# Fitting a nanobody to an acyl carrier protein

The target is an acyl carrier protein from Streptomyces, one of a family that carries growing fatty acid and polyketide chains. The site lies mainly on the helices near the two ends of its chain, with neighbouring loops.

Target sequence: MDACVDAARHVQDVLMQHFGIDPQSVPADTPLHQLRMDSLALEELRVIIEERMAIDLDDVHLTSRHTLAQLIDLVGIKAAM

Starting nanobody: QVQLVESGGGLVQAGGSLRLSCAASGFTSDIFSWNWFRRAPGKEREFVAAISLELGLPFYTDSVQGRFTISRDHAKNTVSLQMNSLRPEDTAVYYCAALAREYLSYTHYWGQGTRVTVSA

In silico complex, binder last:
């Protein structure tokens, strides 16, 4: 029932484990491009999240101008669907 | 102390409308997502709608898309669910939920629920 909370944890784990980004070292409103998340890295992140959580993020146009908080919020909402 | 209070539930004929409301009080951190869930008799709680303050976009489960509208009144710290074209399968207890974020720690808060019955 806590899919949103689980999703937030999963995104943070993926950022740390696969991209070497410690999400607790930056403000949550940090744009993804400031974390060196270009379009290729973002697509890799999307695929990993979709596979781990069995969700579909295709109808969302994530860009590197989105913030860490926006990414986590979106994944959480989709996971709750 | 944190509190979510739903209102607006009741009995309505199929094809009718209801508007649910949820008032939040006692929050010290910002609510980033407002949600409605429902639980039909004998079923598990399921997602109905969400609105995210960060994104401003509403999300709906497929079965209510085009019939239900979630909206937020920031000044009154409330969220509403306008339910149109109601069907008997919409019968459920509807729960308001708020997702609050303190840095990267997430907490769900739940209301007590309001009963909606849609008669054929």
């Amino acid at each position: 029932m806590d899919a949103c909370v689980d999703a937030a944890r999963h995104v943070q784990d993926v950022l740390m484990q696969h991209f070497g980004i410690d999400p607790q070292s930056v403000p949550a409103d940090t744009p993804l491009h400031q974390l060196r998340m270009d379009s290729l890295a973002l697509e890799e992140l999307r695929v990993i999240i979709e596979e781990r959580m069995a969700i579909d993020l295709d109808d969302v146009h994530l860009t590197s101008r989105h913030t860490l908080a926006q990414l986590i919020d979106l994944v959480g909402i989709k996971a709750a669907m | 102390q944190v509190q979510l209070v739903e209102s607006g539930g009741g009995l309505v004929q199929a094809g009718g409308s209801l508007r649910l409301s949820c008032a939040a009080s006692g929050f010290t951190s910002d609510i980033f997502s407002w949600n409605w869930f429902r639980r039909a008799p004998g079923k598990e709680r399921e997602f109905v709608a969400a609105i995210s303050l960060e994104l401003g976009l509403p999300f709906y489960t497929d079965s209510v898309q085009g019939r239900f509208t979630i909206s937020r009144d920031h000044a009154k710290n409330t969220v509403s669910l306008q339910m149109n074209s109601l069907r008997p399968e919409d019968t459920a207890v509807y729960y308001c939920a708020a997702l609050a974020r303190e840095y990267l720690s997430y907490t769900h808060y739940w209301g007590q629920g309001t009963r909606v019955t849609v008669s054929a």

All structures, and all judgments of stronger, weaker or unchanged binding, are computed rather than measured. Numbering runs sequentially along each chain, without an antibody scheme. Each mutant is built from and compared with the incumbent, the best nanobody so far.

## The binding loops

What happens to binding if we go with F32H, L99F and Y103D?

Prediction: It gets weaker. In the starting binder, Phe32 in CDR1 rests against target Asp73, while in CDR3 Leu99 meets target Cys4 and Tyr103 has no steady partner. The mutant cannot be placed reliably, so no single substitution can be blamed.

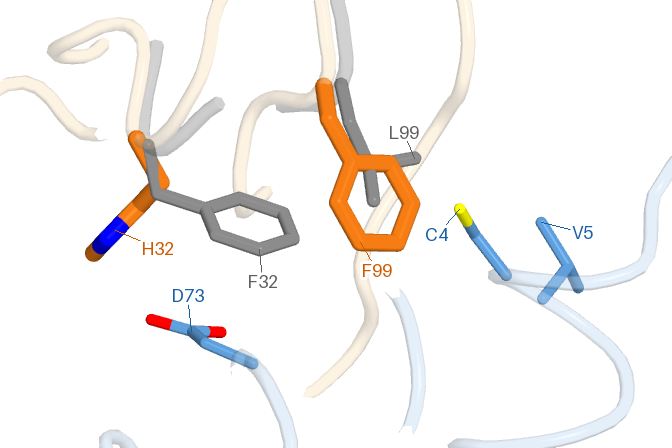
L99F and F32H laid onto the earlier pose near target Cys4, Val5 and Asp73, with old side chains gray, new ones orange and target residues blue. Throughout, dashed lines are the polar contacts of just the one model drawn; the text goes by what most predictions agree on, which may be fewer bonds.

If the R101N mutant were made, would it lose grip on the target?

Prediction: Yes, its grip is expected to loosen. Binder Arg101 in CDR3 has no lasting target contact, yet a shorter, neutral asparagine leaves the pose uncertain. The contacts do not explain this result.

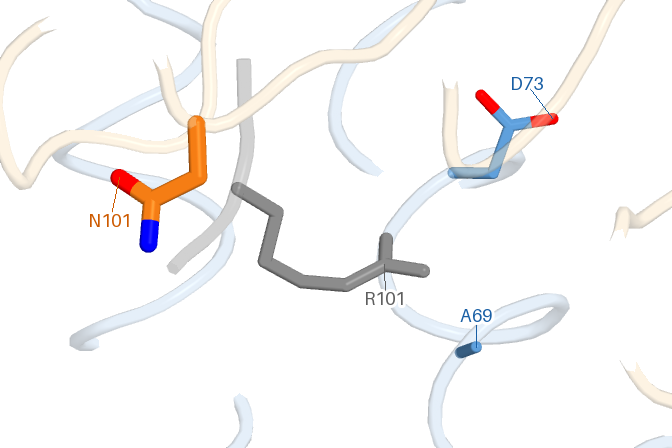
R101N with target Ala69 and Asp73.

If the incumbent acquires A50F, F59V and R101K, which way does binding move?

Prediction: Downward, most likely. In the binder's CDR2, Ala50 touches target Ile77, and Phe59 covers target Leu74, Ile77, Lys78 and Met81. Enlarging the first may crowd the helix and shrinking the second may uncover it, while R101K keeps its charge. No dependable pose emerges to check these ideas.

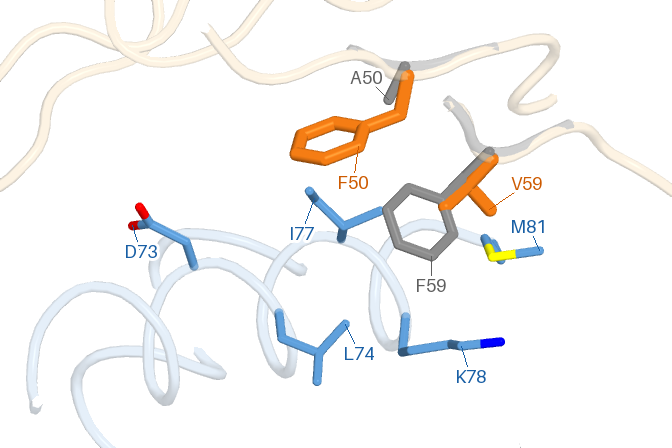
F59V and A50F laid onto the earlier pose near target Leu74, Ile77, Lys78 and Met81.

## Around target Cys4 and Val5

Does L99F alone make the binder stick better?

Prediction: Yes, computed binding improves greatly, and this mutant becomes the incumbent. Where binder Leu99 reaches only target Cys4, phenylalanine also reaches Val5 and Ile72. The larger ring probably fills this hydrophobic patch between the helices more completely. Elsewhere, binder Phe37, Phe47 and Glu54 gain target Ala80, Ile77 and Ala69 respectively, while binder Phe59 leaves target Met81. In the earlier triple mutant, the accompanying substitutions apparently mask this benefit.

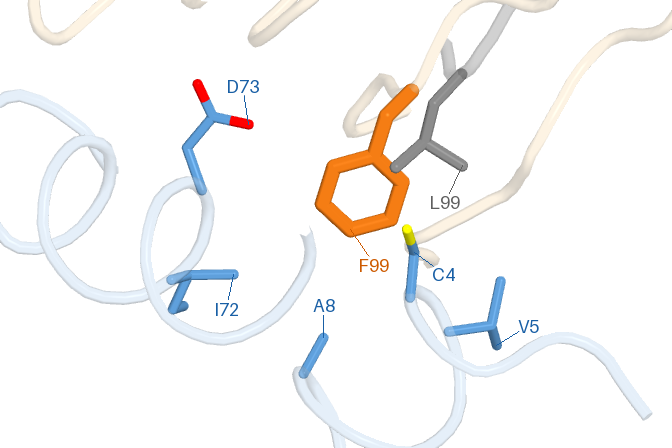
L99F with target Cys4, Val5, Ala8 and Ile72.

## CDR2 beside target Gln70 and Asp73

Should E54S go into the affinity-maturation round?

Prediction: No; it seems to undermine binding. Binder Glu54 lies along target Ala69, Gln70 and Asp73. Serine keeps the backbone hydrogen bond to Gln70 and adds a hydrogen bond to Asp73, but gives up that packing. The pose shifts, and binder Ser33 loses its own bond to target Asp73. A new salt bridge from binder Arg101 to that aspartate apparently cannot compensate.

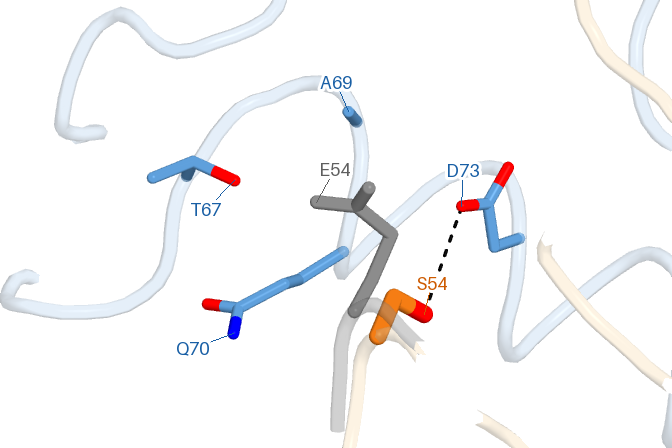
E54S with target Ala69, Gln70 and Asp73.

What happens to binding if we combine E54S, F99G and T107Y?

Prediction: It gets much weaker. Binder Ser54 behaves as before, and the pose again shifts. Gly99 has no side chain to cover target Cys4, Val5 and Ile72, while binder position 107 only grazes the target with either residue. Losing the ring is a plausible extra cost, though it is not isolated here.

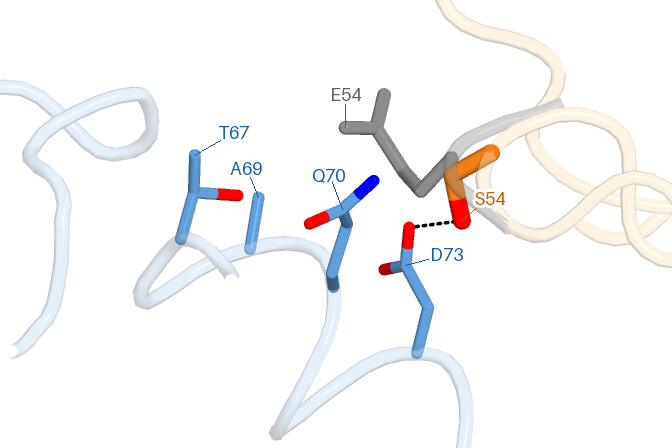
E54S with target Thr67, Ala69, Gln70 and Asp73.

Would an S52D mutant lose grip on the target?

Prediction: Yes, its modelled grip loosens sharply. Binder Ser52 forms a hydrogen bond with target Asp73. An aspartate would put one negative charge beside another, which may be why no reliable pose is found.

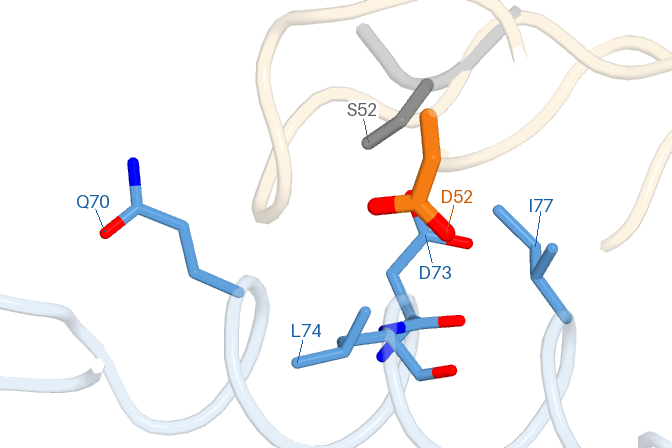
S52D laid onto the earlier pose near target Gln70, Asp73, Leu74 and Ile77.

## CDR3 at the target's amino terminus

Supposing the incumbent acquires H108S, in which direction does binding move?

Prediction: Probably downward. Binder His108 hydrogen-bonds to target Asp2 and presses against both Asp2 and Cys4. Serine keeps only the bond. The pose shifts, with binder Phe32 leaving target Ala69 and gaining Cys4 and Ile77, and binder Ser33 losing its bond to target Asp73. This rearrangement may matter more than the lost ring itself.

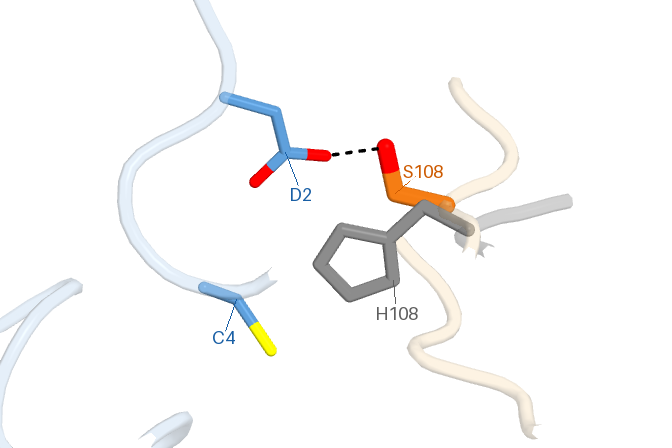
H108S with target Asp2 and Cys4.

In your view, do F32L, T107Y and H108S together make the binder stick better?

Prediction: Yes, binding is expected to improve, and all three join L99F in the incumbent. Binder Leu32 keeps target Asp73 but drops the phenylalanine's contacts with target Ala69 and Ile72. Binder Tyr107, like the threonine, only brushes target Val5, and Ser108 still bonds to target Asp2. Binder Ser33 gains target Ile77 while keeping its bond to Asp73. Since H108S alone fares worse, context matters: perhaps the smaller leucine lets CDR1 settle differently, but the credit belongs to the combination.

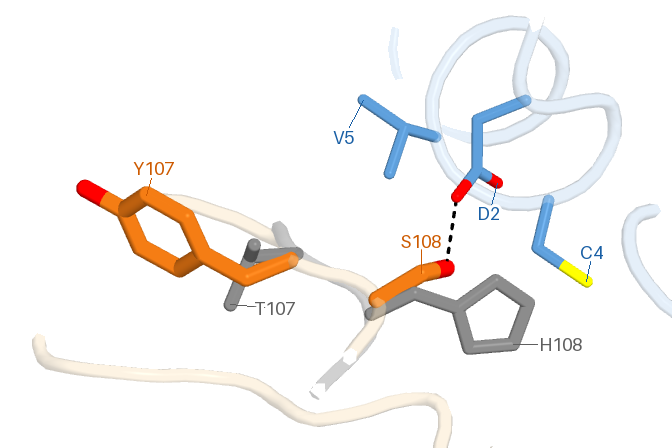
H108S and T107Y with target Asp2, Cys4 and Val5.

## Along the target's carboxy-terminal helix

Should S33N, L55G and Y107H go into affinity maturation?

Prediction: No; they seem to undermine binding severely. Binder Ser33 holds target Asp73 and Ile77, Leu55 lies against target Gln70 and Leu74, and Tyr107 is peripheral. Asparagine may fit poorly in the serine's space, and glycine removes a hydrophobic side chain, but the mutant's placement is too uncertain to separate these effects.

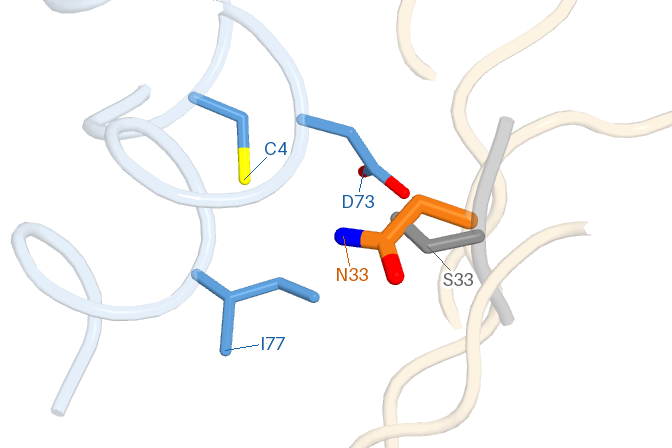
S33N laid onto the earlier pose near target Cys4, Asp73 and Ile77.

What becomes of binding with S52I, F59L and Y106V?

Prediction: It gets far weaker, and the binder adopts a different pose. Binder position 52 trades its hydrogen bond to target Asp73 for contact with Ile77 and Met81. Position 59 leaves target Val60, Leu74, Ile77 and Lys78 for target Asp59. Position 106 leaves target Ala8 and Ile72 for Gly76 and a backbone hydrogen bond with Val5. The original side chains may together set the binder's orientation.

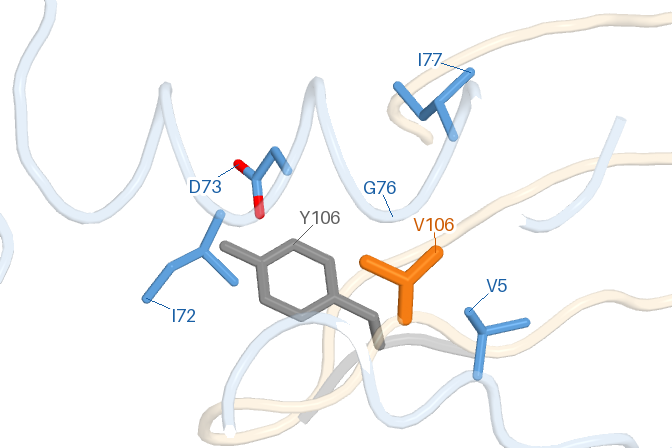
Y106V, with the old binder laid onto the new pose, near target Val5, Ile72 and Gly76.

If a mutant carried S33H, S52A and R101S, would it lose grip?

Prediction: Yes, its grip should loosen. Binder His33 preserves the serine's contacts with target Asp73 and Ile77. However, Ala52 lacks the hydroxyl that bonds to target Asp73, and Ser101 loses the contact that arginine now makes with target Ala28. Either loss could contribute, as could altered contacts at binder Glu54.

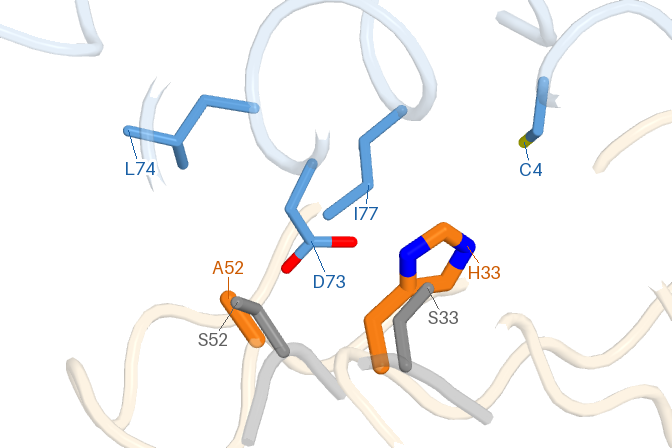
S33H and S52A with target Asp73, Leu74 and Ile77.

Were the incumbent to acquire L53F, F59Y and Y107F, where would binding go?

Prediction: Down, most likely. Binder positions 53 and 107 remain marginal contacts. Tyr59 keeps target Val60, Leu74 and Ile77 but exchanges Lys78 for Met81. Binder Phe47 loses target Ile77, and Glu54 loses target Ala69. The added hydroxyl may disturb a largely nonpolar fit, although it is not tested alone.

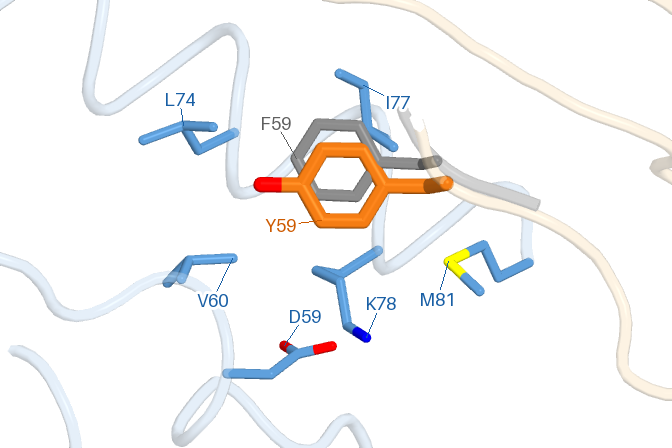
F59Y with target Val60, Leu74, Ile77, Lys78 and Met81.

Do L32R, F59R and L104H help the binder stick to the target?

Prediction: No, they make computed binding much worse, with no trustworthy pose. In the incumbent, Leu32 meets target Asp73, Phe59 covers the patch around target Leu74, and Leu104 touches target Gln24. Arginine at 59 would bring positive charge onto a hydrophobic surface beside target Lys78, which is one possible cause.

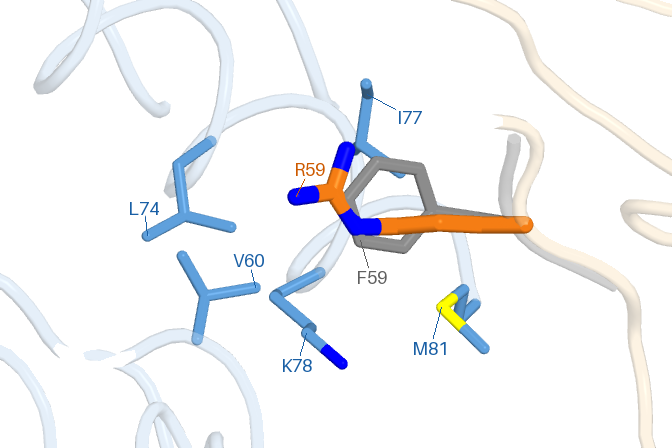
F59R laid onto the earlier pose near target Val60, Leu74, Ile77 and Lys78.

## Between target Cys4 and Asp73

Does L32Y belong in the affinity-maturation round?

Prediction: No; it appears to weaken binding greatly. Binder Tyr32 touches target Ile77 as well as the leucine's partner, Asp73, but the pose shifts. Binder Ser33 loses its bond to that aspartate, binder Glu54 brings a like charge close to it, and Phe99 slips off target Val5. The bulkier side chain seems to displace useful contacts, despite a new salt bridge from binder Arg101 to target Asp73.

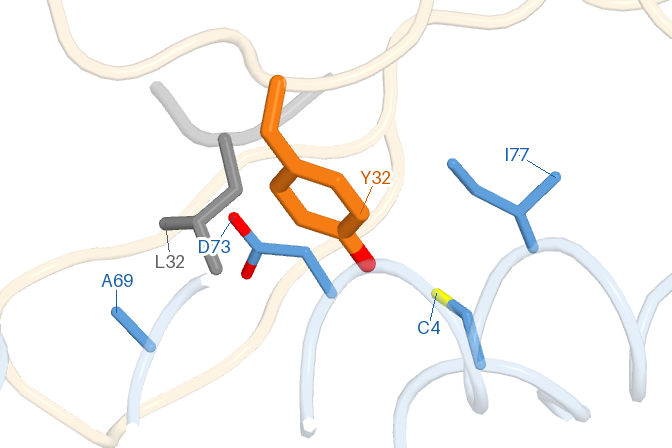
L32Y with target Cys4, Ala69, Asp73 and Ile77.

What happens to binding if we choose F99Q?

Prediction: It gets much weaker. Binder Gln99 retains target Cys4 but loses Val5 and Ile72, and binder Ser33 comes away from target Ile77. A flexible, polar amide is probably a poor replacement for a broad hydrophobic ring, consistent with phenylalanine also outperforming leucine here.

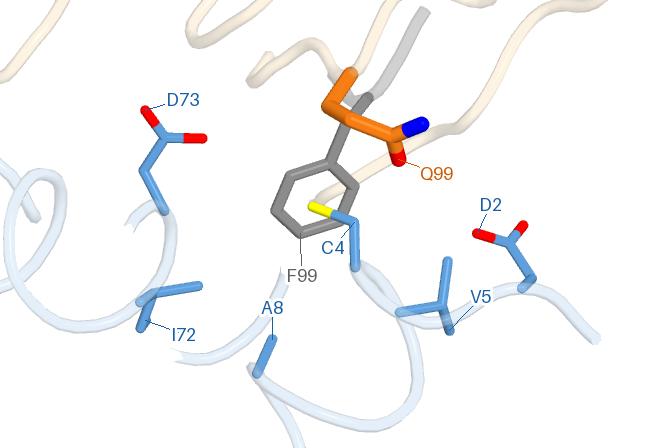
F99Q with target Cys4, Val5 and Ile72.

If the S33R mutant were made, would its hold on the target slacken?

Prediction: Yes, by a large margin. Binder Arg33 replaces the serine's hydrogen bond to target Asp73 with a salt bridge and still touches Ile77. Yet binder Leu32, Ala50 and Phe99 lose target Asp73, Ile77 and Ile72 respectively. The long side chain probably costs more in surrounding packing than its complementary charge returns.

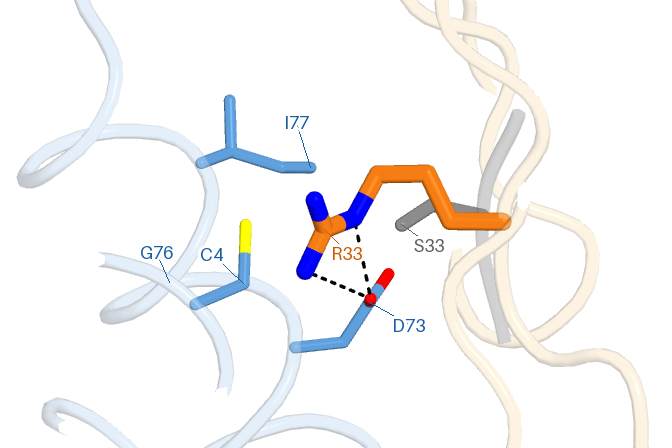
S33R with target Asp73, Gly76 and Ile77.

## CDR3 beside target Gln24

If the incumbent takes on L104Y, which way does binding move?

Prediction: Probably nowhere; it stays about flat, and the substitution is not kept. Like leucine, binder Tyr104 rests on target Gln24. It adds a hydrogen bond to that residue's backbone and a backbone hydrogen bond to target Gln12. These may merely replace bonds to water.

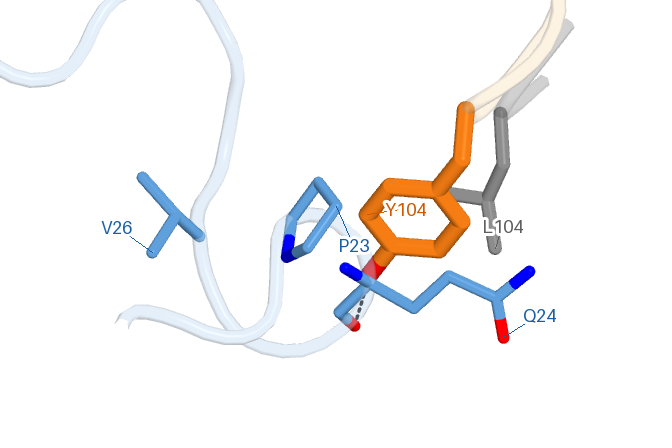
L104Y with target Pro23, Gln24 and Val26.

## The whole interface

The best design carries F32L, L99F, T107Y and H108S. It is predicted to bind far better than the start, with a confidently modelled interface.

Final nanobody: QVQLVESGGGLVQAGGSLRLSCAASGFTSDILSWNWFRRAPGKEREFVAAISLELGLPFYTDSVQGRFTISRDHAKNTVSLQMNSLRPEDTAVYYCAAFAREYLSYYSYWGQGTRVTVSA

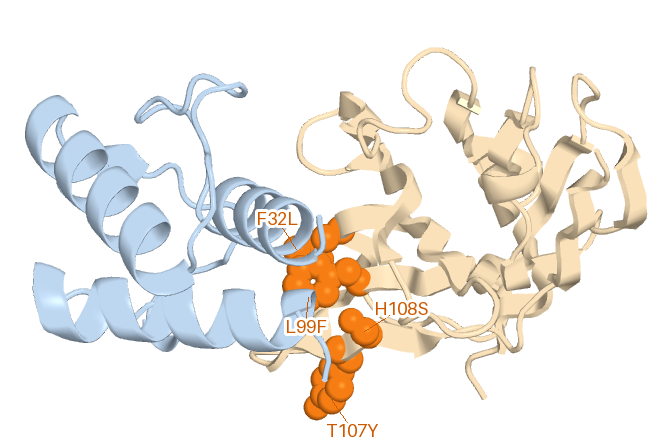
The final complex, with the target pale blue, the binder pale orange and side chains that differ from the start as orange spheres.

The predictions favor hydrophobic cover on two target patches. The clearest case is binder Phe99 against target Cys4, Val5 and Ile72, with binder Tyr106 nearby. The other patch, from target Leu74 to Met81, takes binder Phe59, Leu55 and Ala50 and framework Phe37 and Phe47, though none of these is varied alone.

At target Asp73, the predictions favor small hydrogen-bond donors, binder Ser33 and Ser52, with the longer Glu54 lying alongside. Binder Leu32, Tyr107 and Ser108 are supported only as a set. The things to avoid are a small or polar residue at binder position 99, negative charge at 52, arginine at 33 and tyrosine at 32. An added hydrogen bond or salt bridge brings no predicted gain here when the packing around it is lost.